A minibinder against a DUF1122 domain-containing protein

The target was a DUF1122 domain-containing protein from an Actinomycetes bacterium, or possibly one domain of it. The site lay mainly on strands and loops, where aromatic side chains sat among charged ones, many of them basic.

Target sequence: MRFLERRPGRAAGEARVVIADDRGAPVAHGLWFSGRPGRGLRPWADLVVTDHAVIADVVSELGPGGSIMVAYGGDETERALRRRVPPPATPLGLVLLEAGCRWFKDWYYPEGGREGGTKLQGTIPLDASRRVRAEAALAEEIDRFLEASPRPEDRGRARAALEILGRAGQRR

Starting binder sequence: MESFDLKDPEDRVRLRYRFYQVVLEALENGEDVDEVVEKFYKKYGVTPEFQKNLRKLADFMEKQN

In silico complex, binder last:
Amino acid sequence: MRFLERRPGRAAGEARVVIADDRGAPVAHGLWFSGRPGRGLRPWADLVVTDHAVIADVVSELGPGGSIMVAYGGDETERALRRRVPPPATPLGLVLLEAGCRWFKDWYYPEGGREGGTKLQGTIPLDASRRVRAEAALAEEIDRFLEASPRPEDRGRARAALEILGRAGQRR
Amino acid sequence: MESFDLKDPEDRVRLRYRFYQVVLEALENGEDVDEVVEKFYKKYGVTPEFQKNLRKLADFMEKQN
């Protein structure tokens, strides 16, 4: 990925960004807040993303302790969240999980629209201990969801999420 | 300098990030998160609806350790 634009914004550490893929096509835009690990200021990117393939690169750039907020709405991720599918088992959440996020928060503020309120947050563990705890909690949540006999499409993604979590645990 | 217009989508992002920083500092310093959150709502005139969303973020952050 590349920054086509990275212009200082209104707040300290804020930048307005336009992000392109390796071919130069714009694939995300929004606000990027620089942080400093170890000072209680964590990096944070709040983005409208048009090609989810870029999310892995964004998560890599943010690093441990960082958060990405990705707009959603009018899509299968929104429908799945409304059905109470665990976030990492939704289409967008699975991409965030595979990229390295281990904590998820759905922001549903419909008056705010995609830019202001309807976001899925993924947070990258600060260290291995936090990652292990988060992975265990996610696996338990997804196992309980699968026991409730969910729809076939939701089961497929939930199993994919468990496979990602299983691979991460074995690498320790 | 840090007033936020909650009708502006970008100011909602800035408010969330500012809240995140304030709560993160409270957690790291062992401060009372509930007191910090209430002061934040008063300082920035956060509407009751947006308070619900921010409270959920604070609860989420407390569980991430």

The 65-residue binder met this surface with helices 1 and 3. All structures and binding effects described here were computed, and none was measured. Each candidate was made from the best design up to that point, called the parent. Residues belong to the binder unless marked as the target's.

1. Arg16 to Val in helix 1 came with Gln64 to Leu in helix 3. Arg16 had formed a salt bridge with target Asp46, hydrogen-bonded to the target Gly116 backbone and lain against target Met69 and Trp107; Gln64 had touched target Trp103. Predicted binding deteriorated sharply versus the parent. No reliable bound arrangement emerged, so the loss could not be traced to either change.

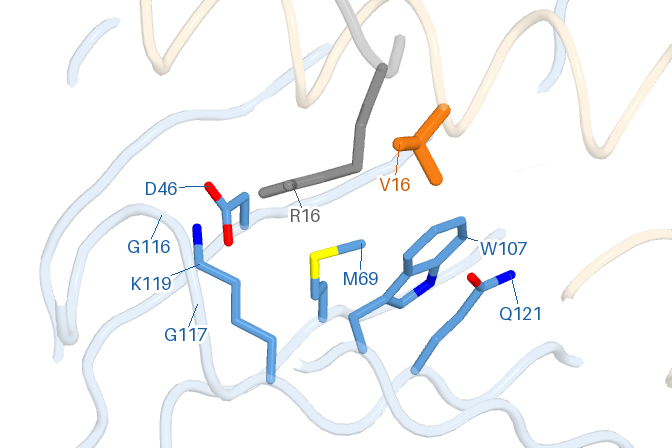
Arg16 to Val, with the old side chain gray, the new one orange and target residues, including Asp46, Met69 and Trp107, blue. Each close-up shows one of several predicted models, with close polar atoms joined by dashes; only those that persist from model to model count as bonds in the text.

2. Glu10 to Asp shortened a helix 1 side chain that had paired with target Arg16 and rested on target Leu31. For binding to the target, the change was predicted to be beneficial, and it was kept. Asp10 made the same contacts. Elsewhere, binder Arg14 no longer crowded target Arg16, and binder Arg16 left both target Lys119 and its salt bridge to target Asp46. Less repulsion between positive charges may explain the gain.

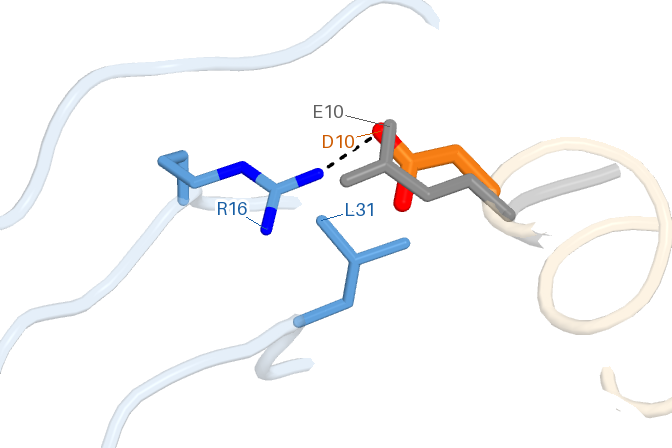
Glu10 to Asp beside target Arg16 and Leu31.

3. Asp10 to Glu, at the contact with target Arg16 and Leu31, was paired with Glu49 to Asp, at a helix 3 position that had grazed target Gly112. The computed verdict was impairment, and the parent stayed. Glu10 retained the salt bridge, but binder Arg14 again approached target Arg16, and Ser3 lost a backbone hydrogen bond to target Arg10. Asp49 had no lasting contact. This fitted a preference for the shorter acid at position 10, though Asp49 may have contributed.

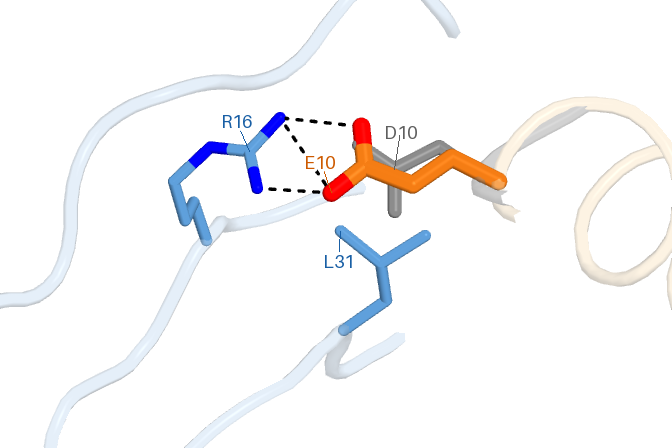
Asp10 to Glu beside target Arg16 and Leu31.

4. Arg14 to Asn was combined with Gln64 to His. Arg14 had formed a salt bridge with target Glu14 and lain along target Arg10 despite their like charges; Gln64 had touched target Trp103. The binder bearing both changes greatly underperformed the parent in the predictions. It could not be placed with confidence. Removing the salt bridge was a plausible cause, but neither change was tested alone.

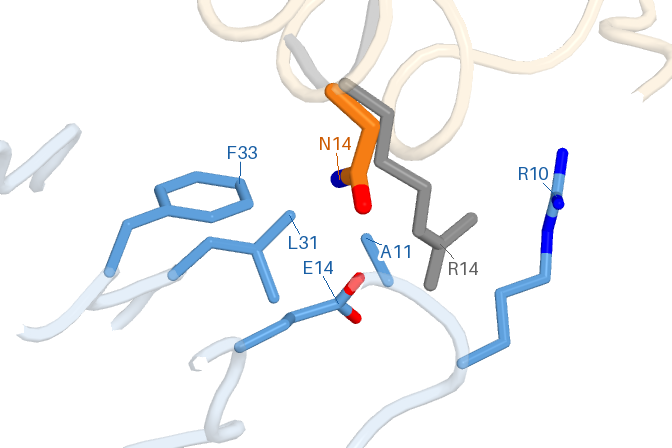
Arg14 to Asn, laid onto the parent's pose, near target Arg10, Glu14 and Phe33.

5. Tyr17 to Leu came with Leu57 to Trp. Tyr17, in helix 1, had packed against target Phe33 and Trp44 and hydrogen-bonded to the target Arg42 backbone; Leu57, in helix 3, had met target Trp107. Modelled binding fell far below the parent's. Leu17 still reached both rings but lacked the hydrogen bond, while Trp57 touched target Trp44 and Trp107. The missing bond, the added bulk or both may have been responsible.

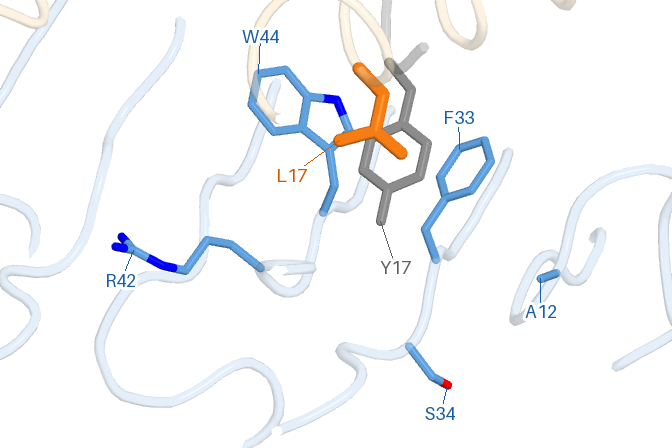
Tyr17 to Leu among target Phe33, Arg42 and Trp44.

6. Asp11 to Ala and Tyr20 to Phe both altered helix 1. Asp11 had paired with target Arg10, and Tyr20 had lain against target Arg42 and Trp44. The changes were predicted to be harmful to binding. Ala11 made no stable contact, and Phe20 only brushed target Ser67. Either the salt bridge or the tyrosine hydroxyl may have helped seat the helix.

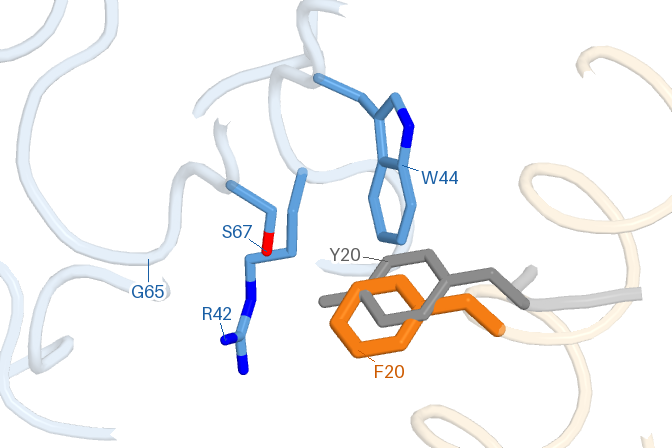
Tyr20 to Phe near target Arg42, Trp44 and Ser67.

7. Val13 to Ile accompanied Glu49 to Gln. Val13, in helix 1, had sat on target Leu31, Phe33 and Asp46, whereas Glu49 had scarcely reached target Gly112. With both introduced, the predicted verdict was improvement, and this candidate became the parent. Ile13 kept the same neighbours, and Gln49 leaned on target Glu111. The extra methyl group may have filled space on the strands, and a neutral amide probably suited an acidic neighbour, but their shares could not be separated.

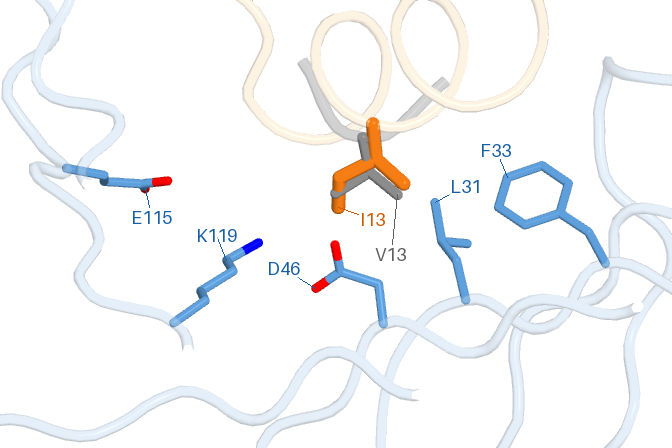
Val13 to Ile against target Leu31, Phe33 and Asp46.

8. Asp11 to Ile replaced the salt-bridge partner of target Arg10, and Tyr20 to Asp replaced the ring lying on target Arg42 and Trp44. The resulting binder was predicted to underperform the parent by a wide margin. No trustworthy complex was obtained. Losing a charge pair, or putting a small acid where a ring had covered tryptophan, could have been costly.

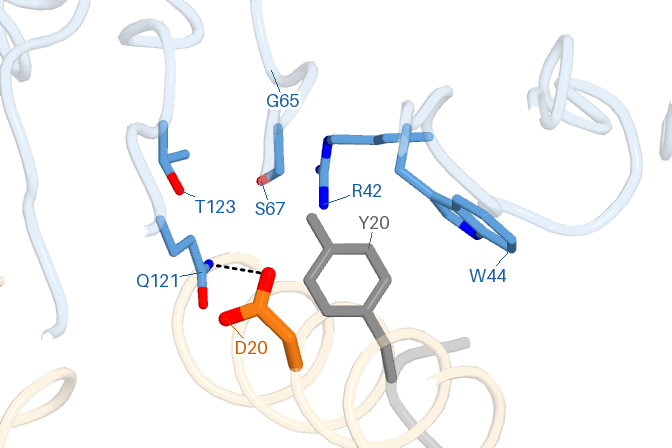
Tyr20 to Asp with target Arg42, Trp44 and Ser67.

9. Lys56 to Glu and Gln64 to Met both lay in helix 3. Lys56 had touched target Trp107, and Gln64 had touched target Trp103 and Thr123. Computed binding improved over the parent, and both changes were carried forward. Glu56 kept the tryptophan contact and added a salt bridge to target Lys105, while Met64 kept the glutamine's neighbours. Better charge matching, more hydrophobic packing or both probably helped.

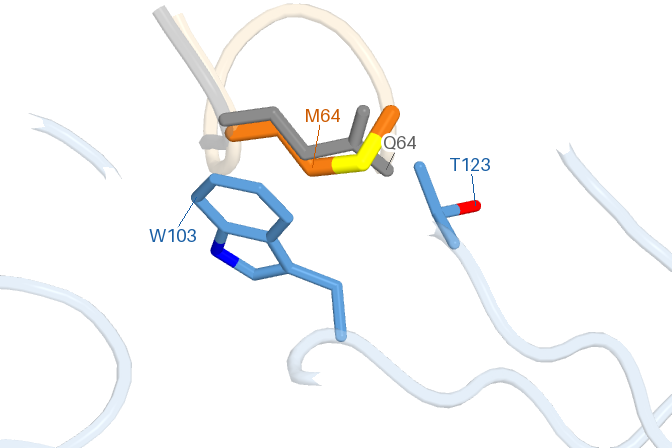
Gln64 to Met beside target Trp103 and Thr123.

10. Phe50 to Leu was paired with Met64 to Leu. Phe50, in helix 3, had no persistent target contact in this parent, while Met64 had spanned target Trp103 and Thr123. For binding, the pair was harmful in the model. Leu50 also stayed clear of the target, and Leu64 reached only target Trp103. Branched leucine may have fitted less well than flexible methionine, although an effect of Leu50 on the binder's own fold was also possible.

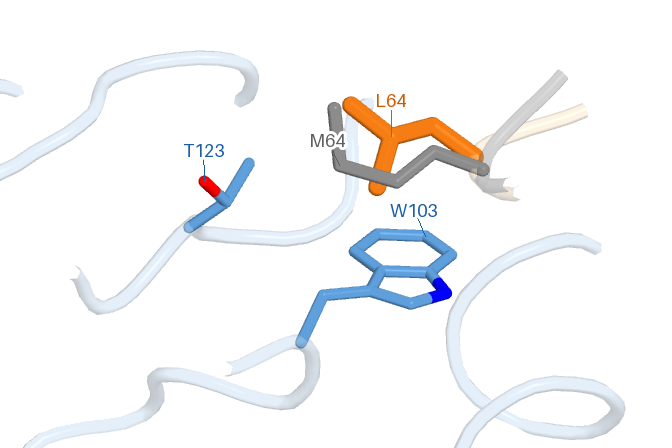
Met64 to Leu beside target Trp103 and Thr123.

11. Asn53 to Glu came with Asn65 to Ser. Asn53, in helix 3, had rested on target Tyr109, and the terminal Asn65 had made a backbone hydrogen bond to target Arg133. The predicted verdict was essentially no change, so the parent remained. Glu53 touched target Trp107 and Tyr109 and hydrogen-bonded to the latter, while Ser65 only skimmed target Arg133. The effects may have cancelled, or both may have been small.

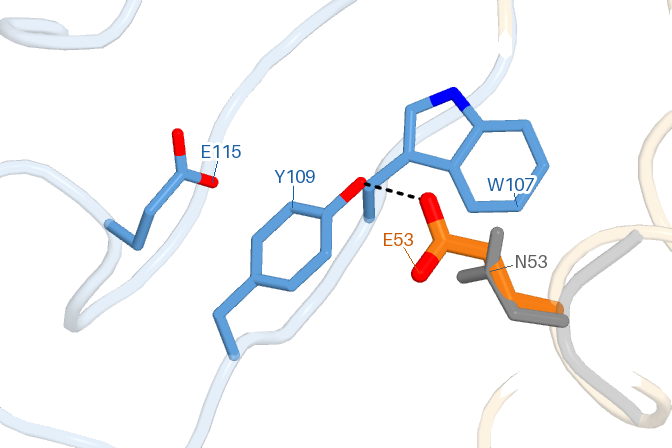
Asn53 to Glu near target Trp107, Tyr109 and Glu115.

12. Arg18 to Lys, at a helix 1 position with no regular target partner, accompanied Asn53 to Glu, at the contact with target Tyr109. The binder bearing them was predicted to perform like the parent and was not kept. Lys18 found no partner either, and Glu53 repeated its packing and hydrogen bond. Those additions apparently bought little, perhaps because partly burying a carboxylate carries its own cost.

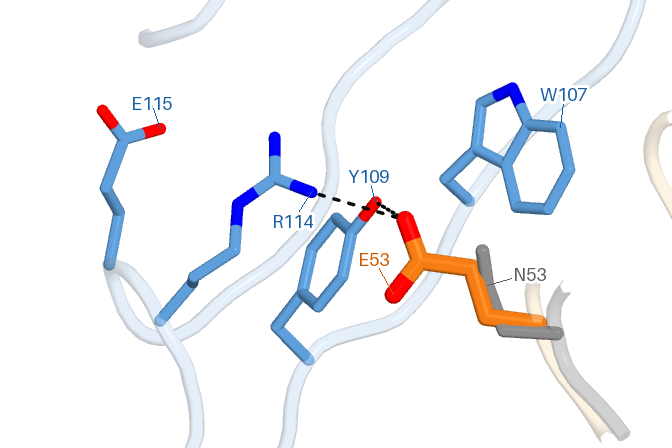
Asn53 to Glu near target Trp107, Tyr109, Arg114 and Glu115.

13. Gln21 to Asn shortened a helix 1 residue that had lain against target Leu41. Predicted binding held steady, and the parent was retained. Asn21 preserved that contact and added a hydrogen bond to the target Arg42 backbone. The new bond may merely have replaced one to water.

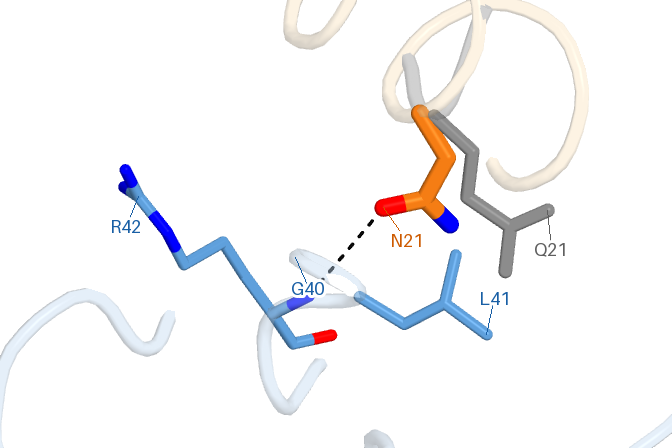
Gln21 to Asn beside target Gly40, Leu41 and Arg42.

14. Gln21 to Tyr and Met64 to Trp placed rings where the parent had touched target Leu41 and target Trp103 and Thr123, respectively. The combination was computed to be harmful to binding. Tyr21 still met target Leu41. Trp64 kept target Trp103 but traded target Thr123 for Ala134 and a backbone hydrogen bond to target Arg130. Binder Tyr20 and Leu24 both lost contact with target Arg42, suggesting that one or both bulky rings shifted the fit.

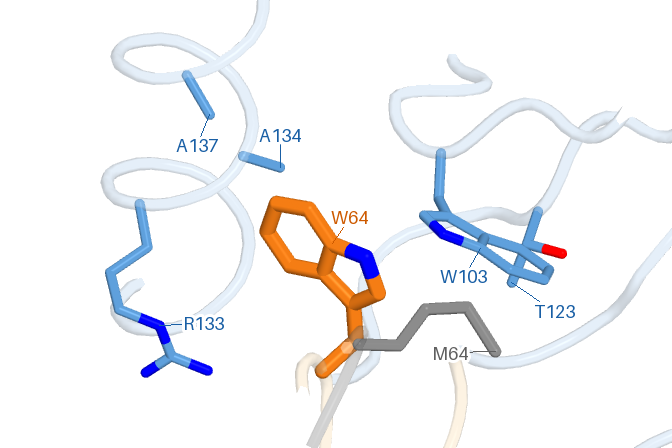
Met64 to Trp among target Trp103, Thr123, Arg133 and Ala134.

15. Arg16 to Asn was joined by Glu56 to Asp. In this parent, binder Arg16 had only grazed target Trp44 and Met69, while Glu56 had paired with target Lys105 and touched target Trp107. The modelled verdict was no appreciable change, and the parent stayed. Asn16 packed against target Trp107; Asp56 hardly reached target Lys105, which binder Leu57 now touched. Neither the arginine nor the salt bridge seemed indispensable, though the new packing may have compensated.

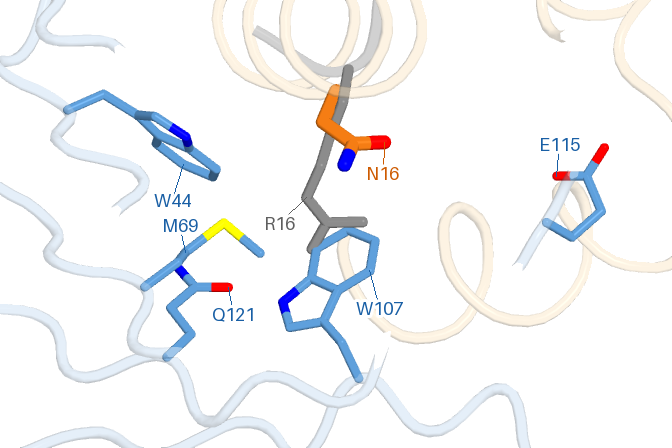
Arg16 to Asn near target Trp44, Met69 and Trp107.

16. Phe60 to Tyr came with Asn65 to Glu. Phe60, in helix 3, had nestled against target Trp103, Phe104, Lys105 and Gln121, and the Asn65 backbone had bonded to target Arg133. This candidate underperformed the parent in predicted binding. Tyr60 lost target Gln121 and Asn53 lost target Tyr109, although Glu65 formed salt bridges with target Arg42 and Arg130. The hydroxyl may have disturbed the ring's fit, or the new charge pairs may have pulled the helix aside.

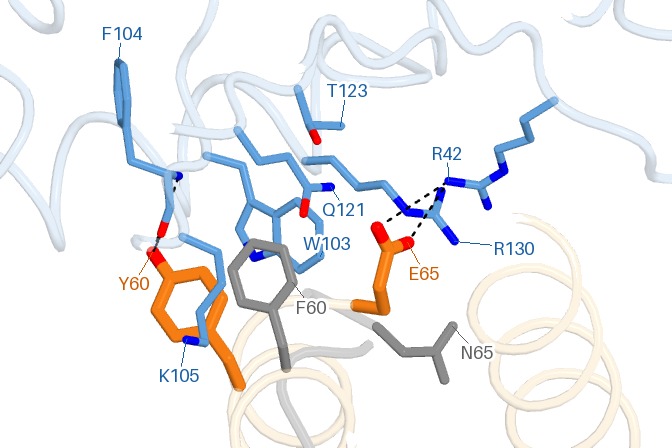
Phe60 to Tyr and Asn65 to Glu with target Arg42, Trp103, Lys105, Gln121 and Arg130.

17. Tyr17 to Phe was combined with Glu56 to Arg. Tyr17 had bonded to the target Arg42 backbone while lying on target Phe33 and Trp44; Glu56 had engaged target Lys105 and Trp107. Predicted binding deteriorated greatly versus the parent. Phe17 kept the packing without the hydrogen bond, and Arg56 made only glancing contact with target Lys105. As with Leu17, the missing hydroxyl was a likely contributor, but repulsion at position 56 could also have mattered.

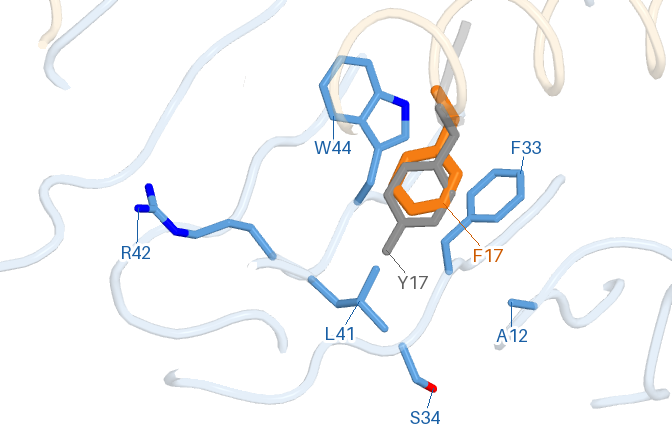
Tyr17 to Phe among target Phe33, Arg42 and Trp44.

The best design overall was candidate 9, with predicted binding far better than that of the start. It carried Glu10 to Asp, Val13 to Ile, Glu49 to Gln, Lys56 to Glu and Gln64 to Met.

Final binder sequence: MESFDLKDPDDRIRLRYRFYQVVLEALENGEDVDEVVEKFYKKYGVTPQFQKNLRELADFMEKMN

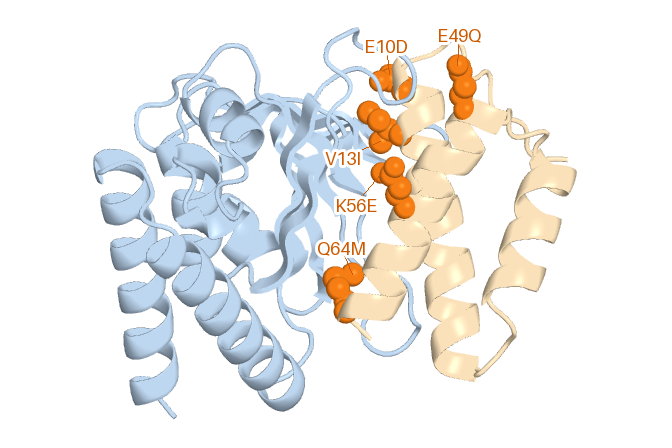
The whole final complex, with the target pale blue, the binder pale orange and side chains that differ from the start as orange spheres.

On helix 1, the predictions favored a short acid at position 10 facing target Arg16, the only gain isolated by a single change. They also favored designs with isoleucine at 13 over target Leu31 and Phe33, and tyrosines at 17 and 20 around target Trp44 and Arg42, with Tyr17 bonding to the target backbone. Asp11 and Arg14 seemed worth keeping, although each was replaced only alongside another residue.

On helix 3, the favored design had neutral glutamine at 49, an acid at 56 near target Lys105, leucine at 57 on target Trp107, and phenylalanine at 60 with flexible methionine at 64 against target Trp103. Candidates with Asn16, Lys18, Asn21 or Glu53 were predicted to bind about as well, so those positions offered some freedom.

The predictions disfavored candidates that removed either tyrosine hydroxyl, enlarged residues 21, 57, 60 or 64 with a ring or hydroxyl, or placed arginine at 56 or leucine at 64. These cautions all came from paired changes. Extra hydrogen bonds and salt bridges did not reliably improve predicted binding, and the favored designs matched nearby charges while preserving the packing on the target's aromatic residues.